The target is the mRNA interferase of Candidatus Desulforudis audaxviator.

Target sequence: MEIKRGDVFLVNFNPARGSEQAGCRPAVVVQNDVGNKYGPTTIVIAVTTTLKDYPFLVKLSAGEGGLEKDSTANAAQVLTVDKLRLVRKLGNLTSEKMREINRALAVSLGLTLGETQD

Starting binder sequence: SELEEDLEKSKEIIKSLRRSIVKVLDAMEKVPEGSEEGMMLKIALNFLQRELVNMIRVYQIIKAKLAQ

Predicted starting complex, target first:
Amino acid sequence: MEIKRGDVFLVNFNPARGSEQAGCRPAVVVQNDVGNKYGPTTIVIAVTTTLKDYPFLVKLSAGEGGLEKDSTANAAQVLTVDKLRLVRKLGNLTSEKMREINRALAVSLGLTLGETQD
Amino acid sequence: SELEEDLEKSKEIIKSLRRSIVKVLDAMEKVPEGSEEGMMLKIALNFLQRELVNMIRVYQIIKAKLAQ
């Protein structure tokens, strides 16, 4: 299964029964693609239907990434998950939306997104 | 080759993670203990450290594949 940064997957956060879809939730892949290609885990941010306006919440419209409802990606809920917990790909986000997510992650994690002093 | 390119990318990612960890540690020294900002920085530090360990493992996997 190919996993790329910006993909939206249905993820099994309740691993008691392995690949069961009950209790699965959407999430956005935010780990770099070298890690996604070779590593046993990836990093995701949770998607919920909470529509609050905080700088670390990124709004996703119904249809984006294969999502059925207006949702938010929560850049404060950064989770490392085993690739086996990724149930299926729902879609992917545009580069423009991923730039919003990058900014929210920088706020949430205190990161300078690859910035250098040159 | 693709493996050689991925190896170099993994090295650059590791360098970037180390720099980010230093920046987060520096920022933590400048905020009040127990503040909301301090808690977010501690969470970020934990994730950066875990991802650094993971990317070192990824680097080793790619290196092993190049040796085959």

All structures and outcomes here are computed predictions, and none has been tested in the laboratory.

The first design, D6->Y + V58->P, ranks far worse than the starting binder. Originally, D6 on the binder's first helix forms a salt bridge with target K37 and both hydrogen-bonds to and packs against target Y38, while V58 on the second helix rests on target V34 and Y38. The variant cannot be placed reliably. Tyrosine removes the charge and proline tends to break helices, so either could be responsible. The starting binder remains the working design.

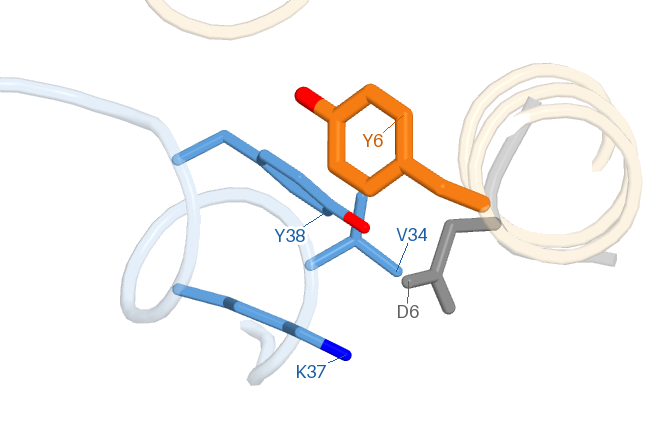
D6->Y near target V34, K37 and Y38, laid onto the earlier pose, with the old side chain gray, the new one orange and target residues blue. In every panel, a dashed line is a polar contact in that particular model; a bond that most other predictions lack is treated as absent in the text.

With I13->A + M55->G, computed binding goes down. Binder I13 and M55 reach from different helices to cover target N32 and V34. The new binding mode is uncertain, but such small replacements probably leave that patch exposed, and glycine may also loosen the helix.

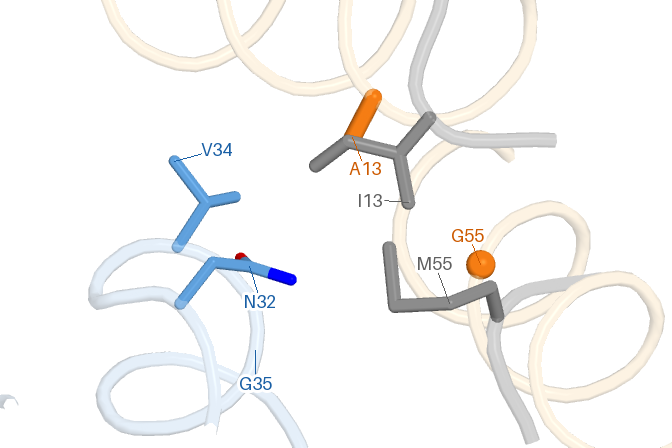
I13->A + M55->G beside target N32, V34 and G35.

V53->A ranks about the same as the working design. Neither residue makes a lasting contact with the target from this spot on the second helix, which fits the neutral result. The mutation is not kept.

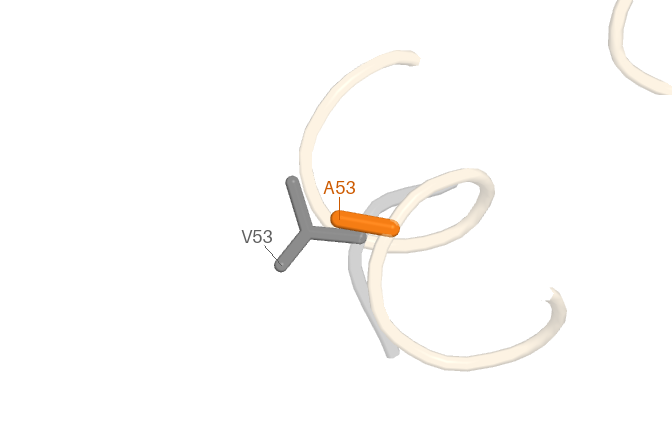
V53->A, with no target residue close enough to be drawn.

D6->F + A44->G is predicted to impair binding, and no dependable pose emerges. Phenylalanine cannot reproduce the aspartate's polar bonds to target K37 and Y38. Glycine removes the methyl group that binder A44 sets against target L109, so there are plausible costs on both helices.

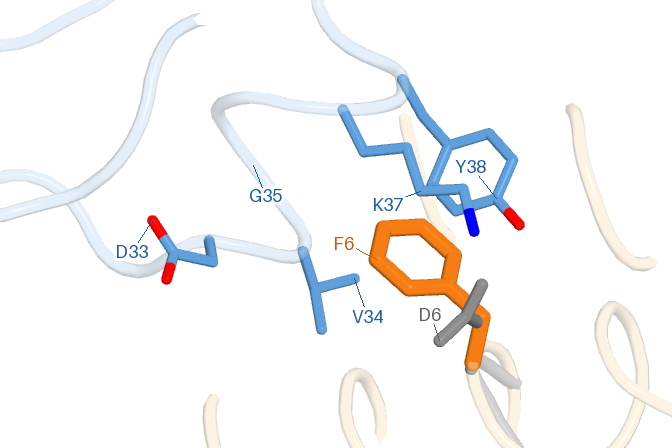
D6->F laid onto the earlier pose, near target D33, V34, G35, K37 and Y38.

K65->E leaves computed binding essentially unchanged and is not adopted. Binder K65 lies against target Y38, whereas the glutamate finds no steady partner. That contact, near the end of the second helix, seems dispensable.

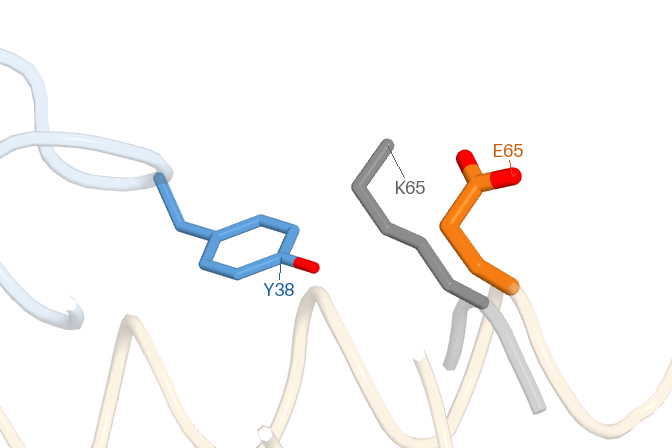
K65->E next to target Y38.

The design with D6->Y + K65->V is expected to be a much weaker binder, and its position on the target is unresolved. Both original residues touch target Y38. Since position 65 tolerates glutamate, suspicion falls on losing the bonds made by D6, although valine at 65 is not tested alone.

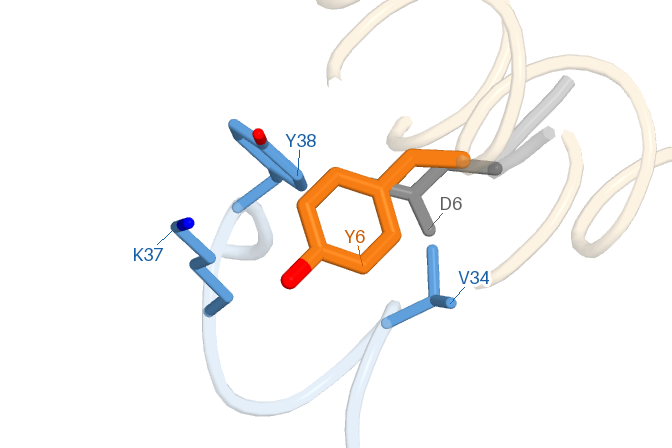
D6->Y beside target V34, K37 and Y38.

D6->R + R57->E ranks far worse. Binder R57 only grazes target P40, while D6 pairs with the positive charge of target K37. An arginine there would likely repel that lysine, though without a trustworthy pose this remains an inference.

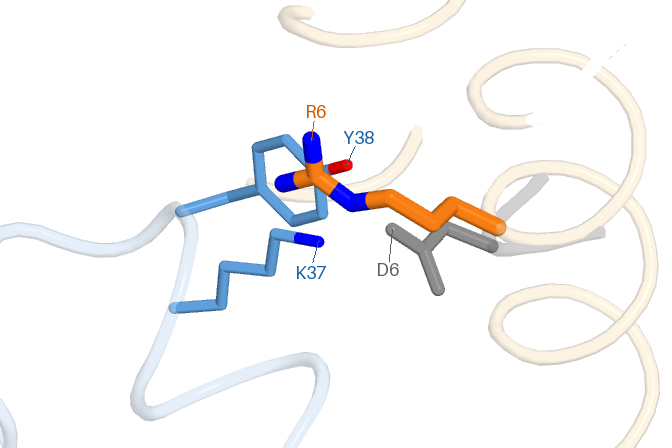
D6->R laid onto the earlier pose, with target K37 and Y38.

Computed binding goes down with D6->E + N54->H, and the arrangement of the complex is unclear. Glutamate keeps the charge but may be too long to engage target K37 and Y38 as aspartate does. Alternatively, histidine may crowd the area where binder N54 brushes target Q31, P40 and T41.

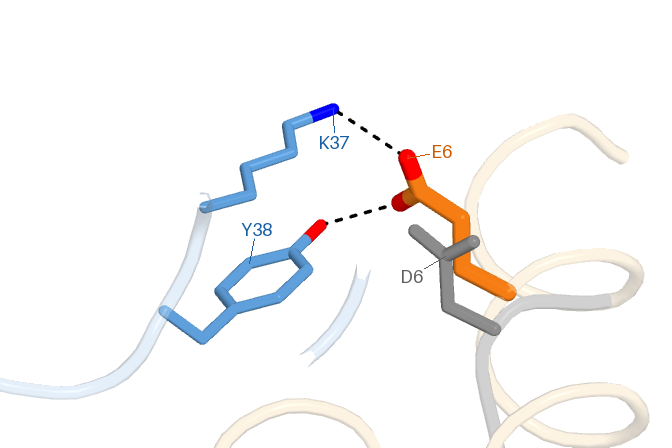
D6->E with target K37 and Y38.

L3->V + V58->L is predicted to weaken binding. Binder L3 and V58 both pack against target Y38, and V58 also meets target V34. The replacements are still hydrophobic, which suggests that shape matters around this ring, but the variant yields no reliable structure to confirm it.

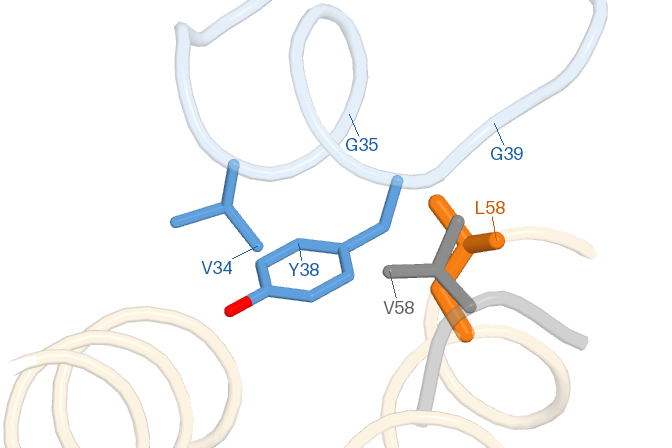
V58->L among target V34, G35, Y38 and G39.

The design carrying F47->Y + E51->K ranks worse and has no well-defined pose. In the working design, binder F47 lies on target V78 and L79, and binder E51 hydrogen-bonds to target N32 while packing against target I43. A hydroxyl may be unwelcome on the hydrophobic patch, and lysine cannot accept a hydrogen bond as glutamate can.

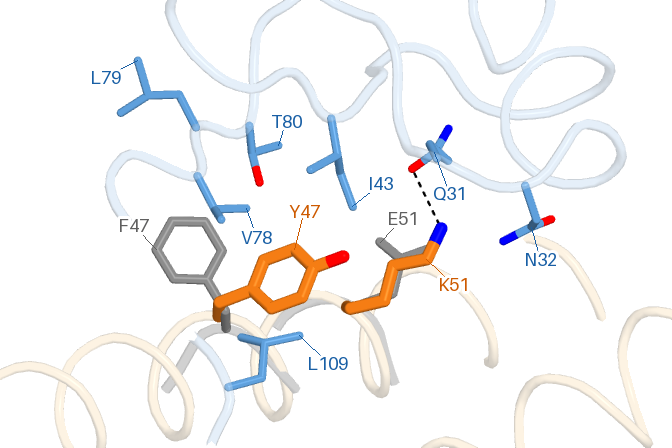
F47->Y + E51->K with target Q31, N32, I43, V78, L79, T80 and L109.

With D6->G + I62->S, computed binding drops sharply. Where the variant sits is uncertain, but glycine gives up the bonds to target K37 and Y38, and serine offers little of the hydrophobic surface that binder I62 presents to Y38. The tyrosine probably loses support from both helices. The starting sequence is still the working design.

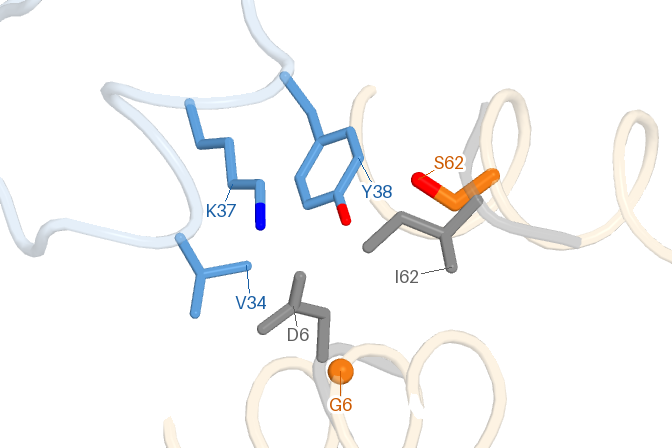
D6->G + I62->S laid onto the earlier pose, near target V34, K37 and Y38.

E51->Y + I62->L ranks far better and becomes the working design. Binder Y51 keeps a hydrogen bond to target N32 and the packing on target I43, and it adds packing against target Q31. Binder L62 covers target Y38 as isoleucine did, while binder M55 loses touch with target V34. The ring's broader contact may help, but the two mutations' contributions cannot be separated.

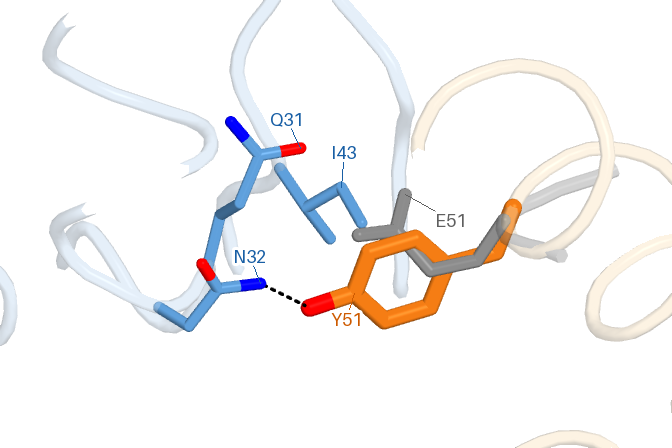
E51->Y with target Q31, N32 and I43.

K9->R + M55->I is predicted to impair binding severely. Binder R9 still packs on target V34, but I55 only skims target N32 and G35, where methionine sat closely. The binder shifts, bringing its E36 and M40 onto target P55 and its M39 onto target F56. Meanwhile binder I13, A44 and K65 leave target N32, L109 and Y38, respectively. A stiff, branched side chain may fit position 55 less well than flexible methionine.

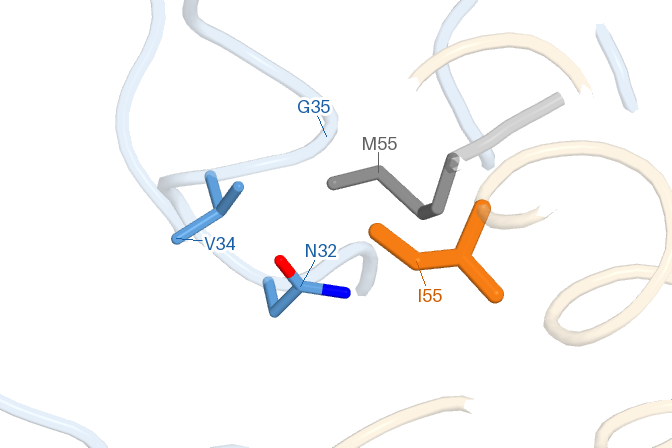
M55->I near target N32, V34 and G35.

R19->Y + M55->F also ranks far worse. Binder position 19 moves from a faint contact with target D118 to packing on target E115, and F55 rests on target V34 instead of N32 and G35. Binder Y51 gains a hydrogen bond to target Q31, but binder S20 parts from target L111 and V58 from target Y38. The bulky ring at 55 may disturb the neighboring packing, though a cost from Y19 cannot be excluded.

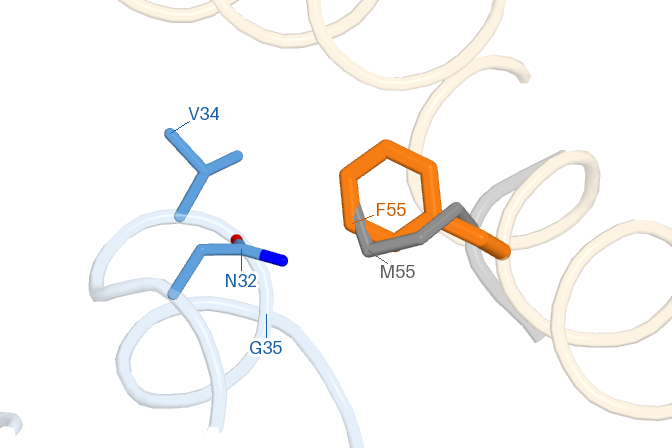
M55->F near target N32, V34 and G35.

K23->Q is predicted to improve binding and joins the working design. On the first helix, binder K23 forms a salt bridge with target E115. Glutamine trades this for packing on target L111 and a hydrogen bond to target T112. Exposed salt bridges often contribute little, so a neutral amide lying against this loop may be worth more.

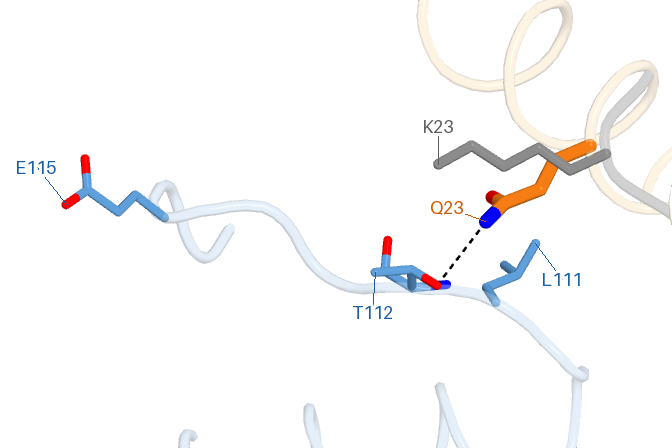
K23->Q with target L111, T112 and E115.

Computed binding goes up with E37->Q + L62->I, and both are carried forward. Binder position 37 has no persistent target contact before or after, and position 62, back to its original isoleucine, still packs on target Y38. Binder Y51 even loses a hydrogen bond to the backbone of target N32. The contacts do not explain this gain.

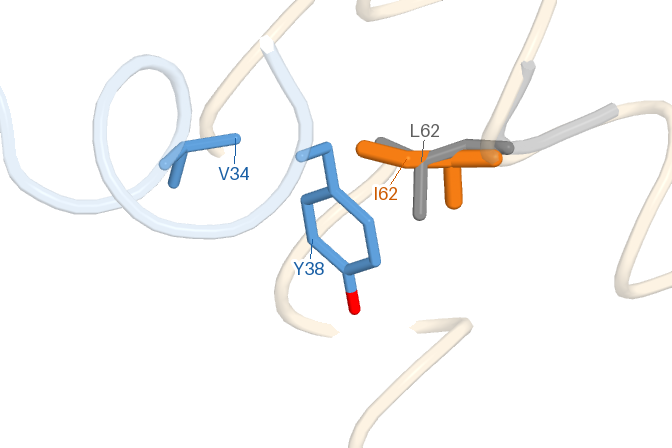
L62->I beside target V34 and Y38.

Y51->E + N54->S is expected to give a stronger binder and becomes the working design. The restored binder E51 gives up the ring's packing on target Q31, but hydrogen-bonds to both the side chain and backbone of target N32 and packs on N32 and target I43. Binder S54 hydrogen-bonds to target Q31, whereas asparagine only brushed target T41 and T80. The pose moves, setting binder E36, M39 and M40 against target P55 and F56, while binder A44 and F47 leave target L109 and M55 leaves target N32. Small serine may let the helix settle into these polar bonds, although neither mutation is tested alone.

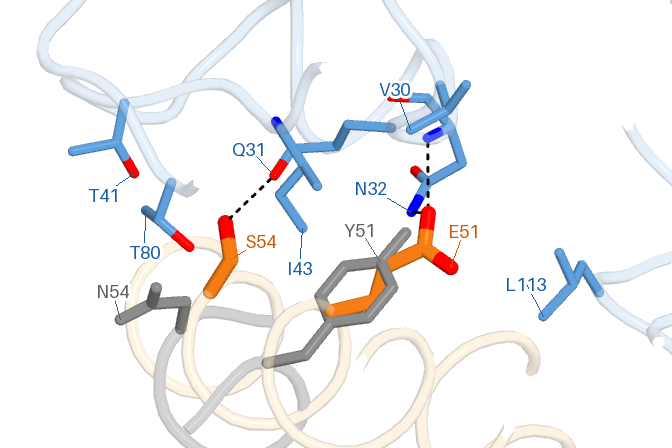
Y51->E + N54->S among target V30, Q31, N32, T41, I43, T80 and L113.

F47->M + R50->E ranks far worse. Binder F47 fills a hydrophobic site made of target V30, I43, V78, L105 and V107, of which methionine reaches only V78 and L105. Binder E50 retains arginine's hydrogen bond to target T80 but not its packing on V78, and binder M40 loses target A104. Thinner coverage of this nonpolar surface is the likely cause.

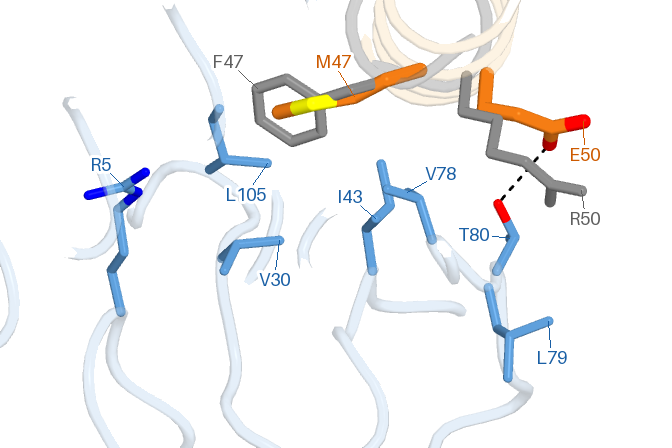
F47->M + R50->E with target R5, V30, I43, V78, L79, T80 and L105.

The best design is the one reached with Y51->E + N54->S, which ranks far better than the start and has a confidently predicted interface. Positions 51 and 62 have returned to their original residues, so its net mutations are K23->Q + E37->Q + N54->S.

Final binder sequence: SELEEDLEKSKEIIKSLRRSIVQVLDAMEKVPEGSEQGMMLKIALNFLQRELVSMIRVYQIIKAKLAQ

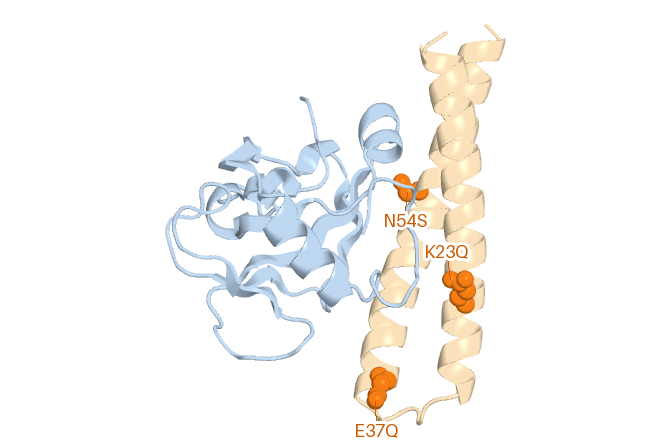
The whole final complex, with the target pale blue, the binder pale orange and side chains that differ from the start as orange spheres.

The predictions favor a binder that surrounds the target's V34, K37 and Y38 with both helices. This means aspartate at binder position 6, an acidic partner for K37 at position 2, and well-fitted hydrophobic side chains at 3, 13, 55, 58 and 62, with either isoleucine or leucine at 62. Every design that replaces D6 or M55 ranks worse, though each also carries another mutation.

In the middle of the interface, the predictions favor hydrogen bonding to target N32 and Q31, from glutamate or tyrosine at binder position 51 and, alongside glutamate, a small serine at 54. Next to these, binder F47 fills the hydrophobic site around target V78, with R50 reaching V78 and T80. Binder M39, M40 and I43 extend the nonpolar cover toward target P55, F56 and L105, although contact with P55 and F56 also appears in a poorly ranked design and is not enough by itself. Near target L111 and T112, glutamine is preferred to lysine at binder position 23, and in the final pose binder S16 and S20 bond to the T112 backbone while V24 covers L111.

Binder positions 53 and 65 tolerate the single mutations tried. The predictions argue against glycine or proline in the contacting helices, positive charge at binder positions 6 and 51, and changes that thin the packing on target Y38 or around target V78.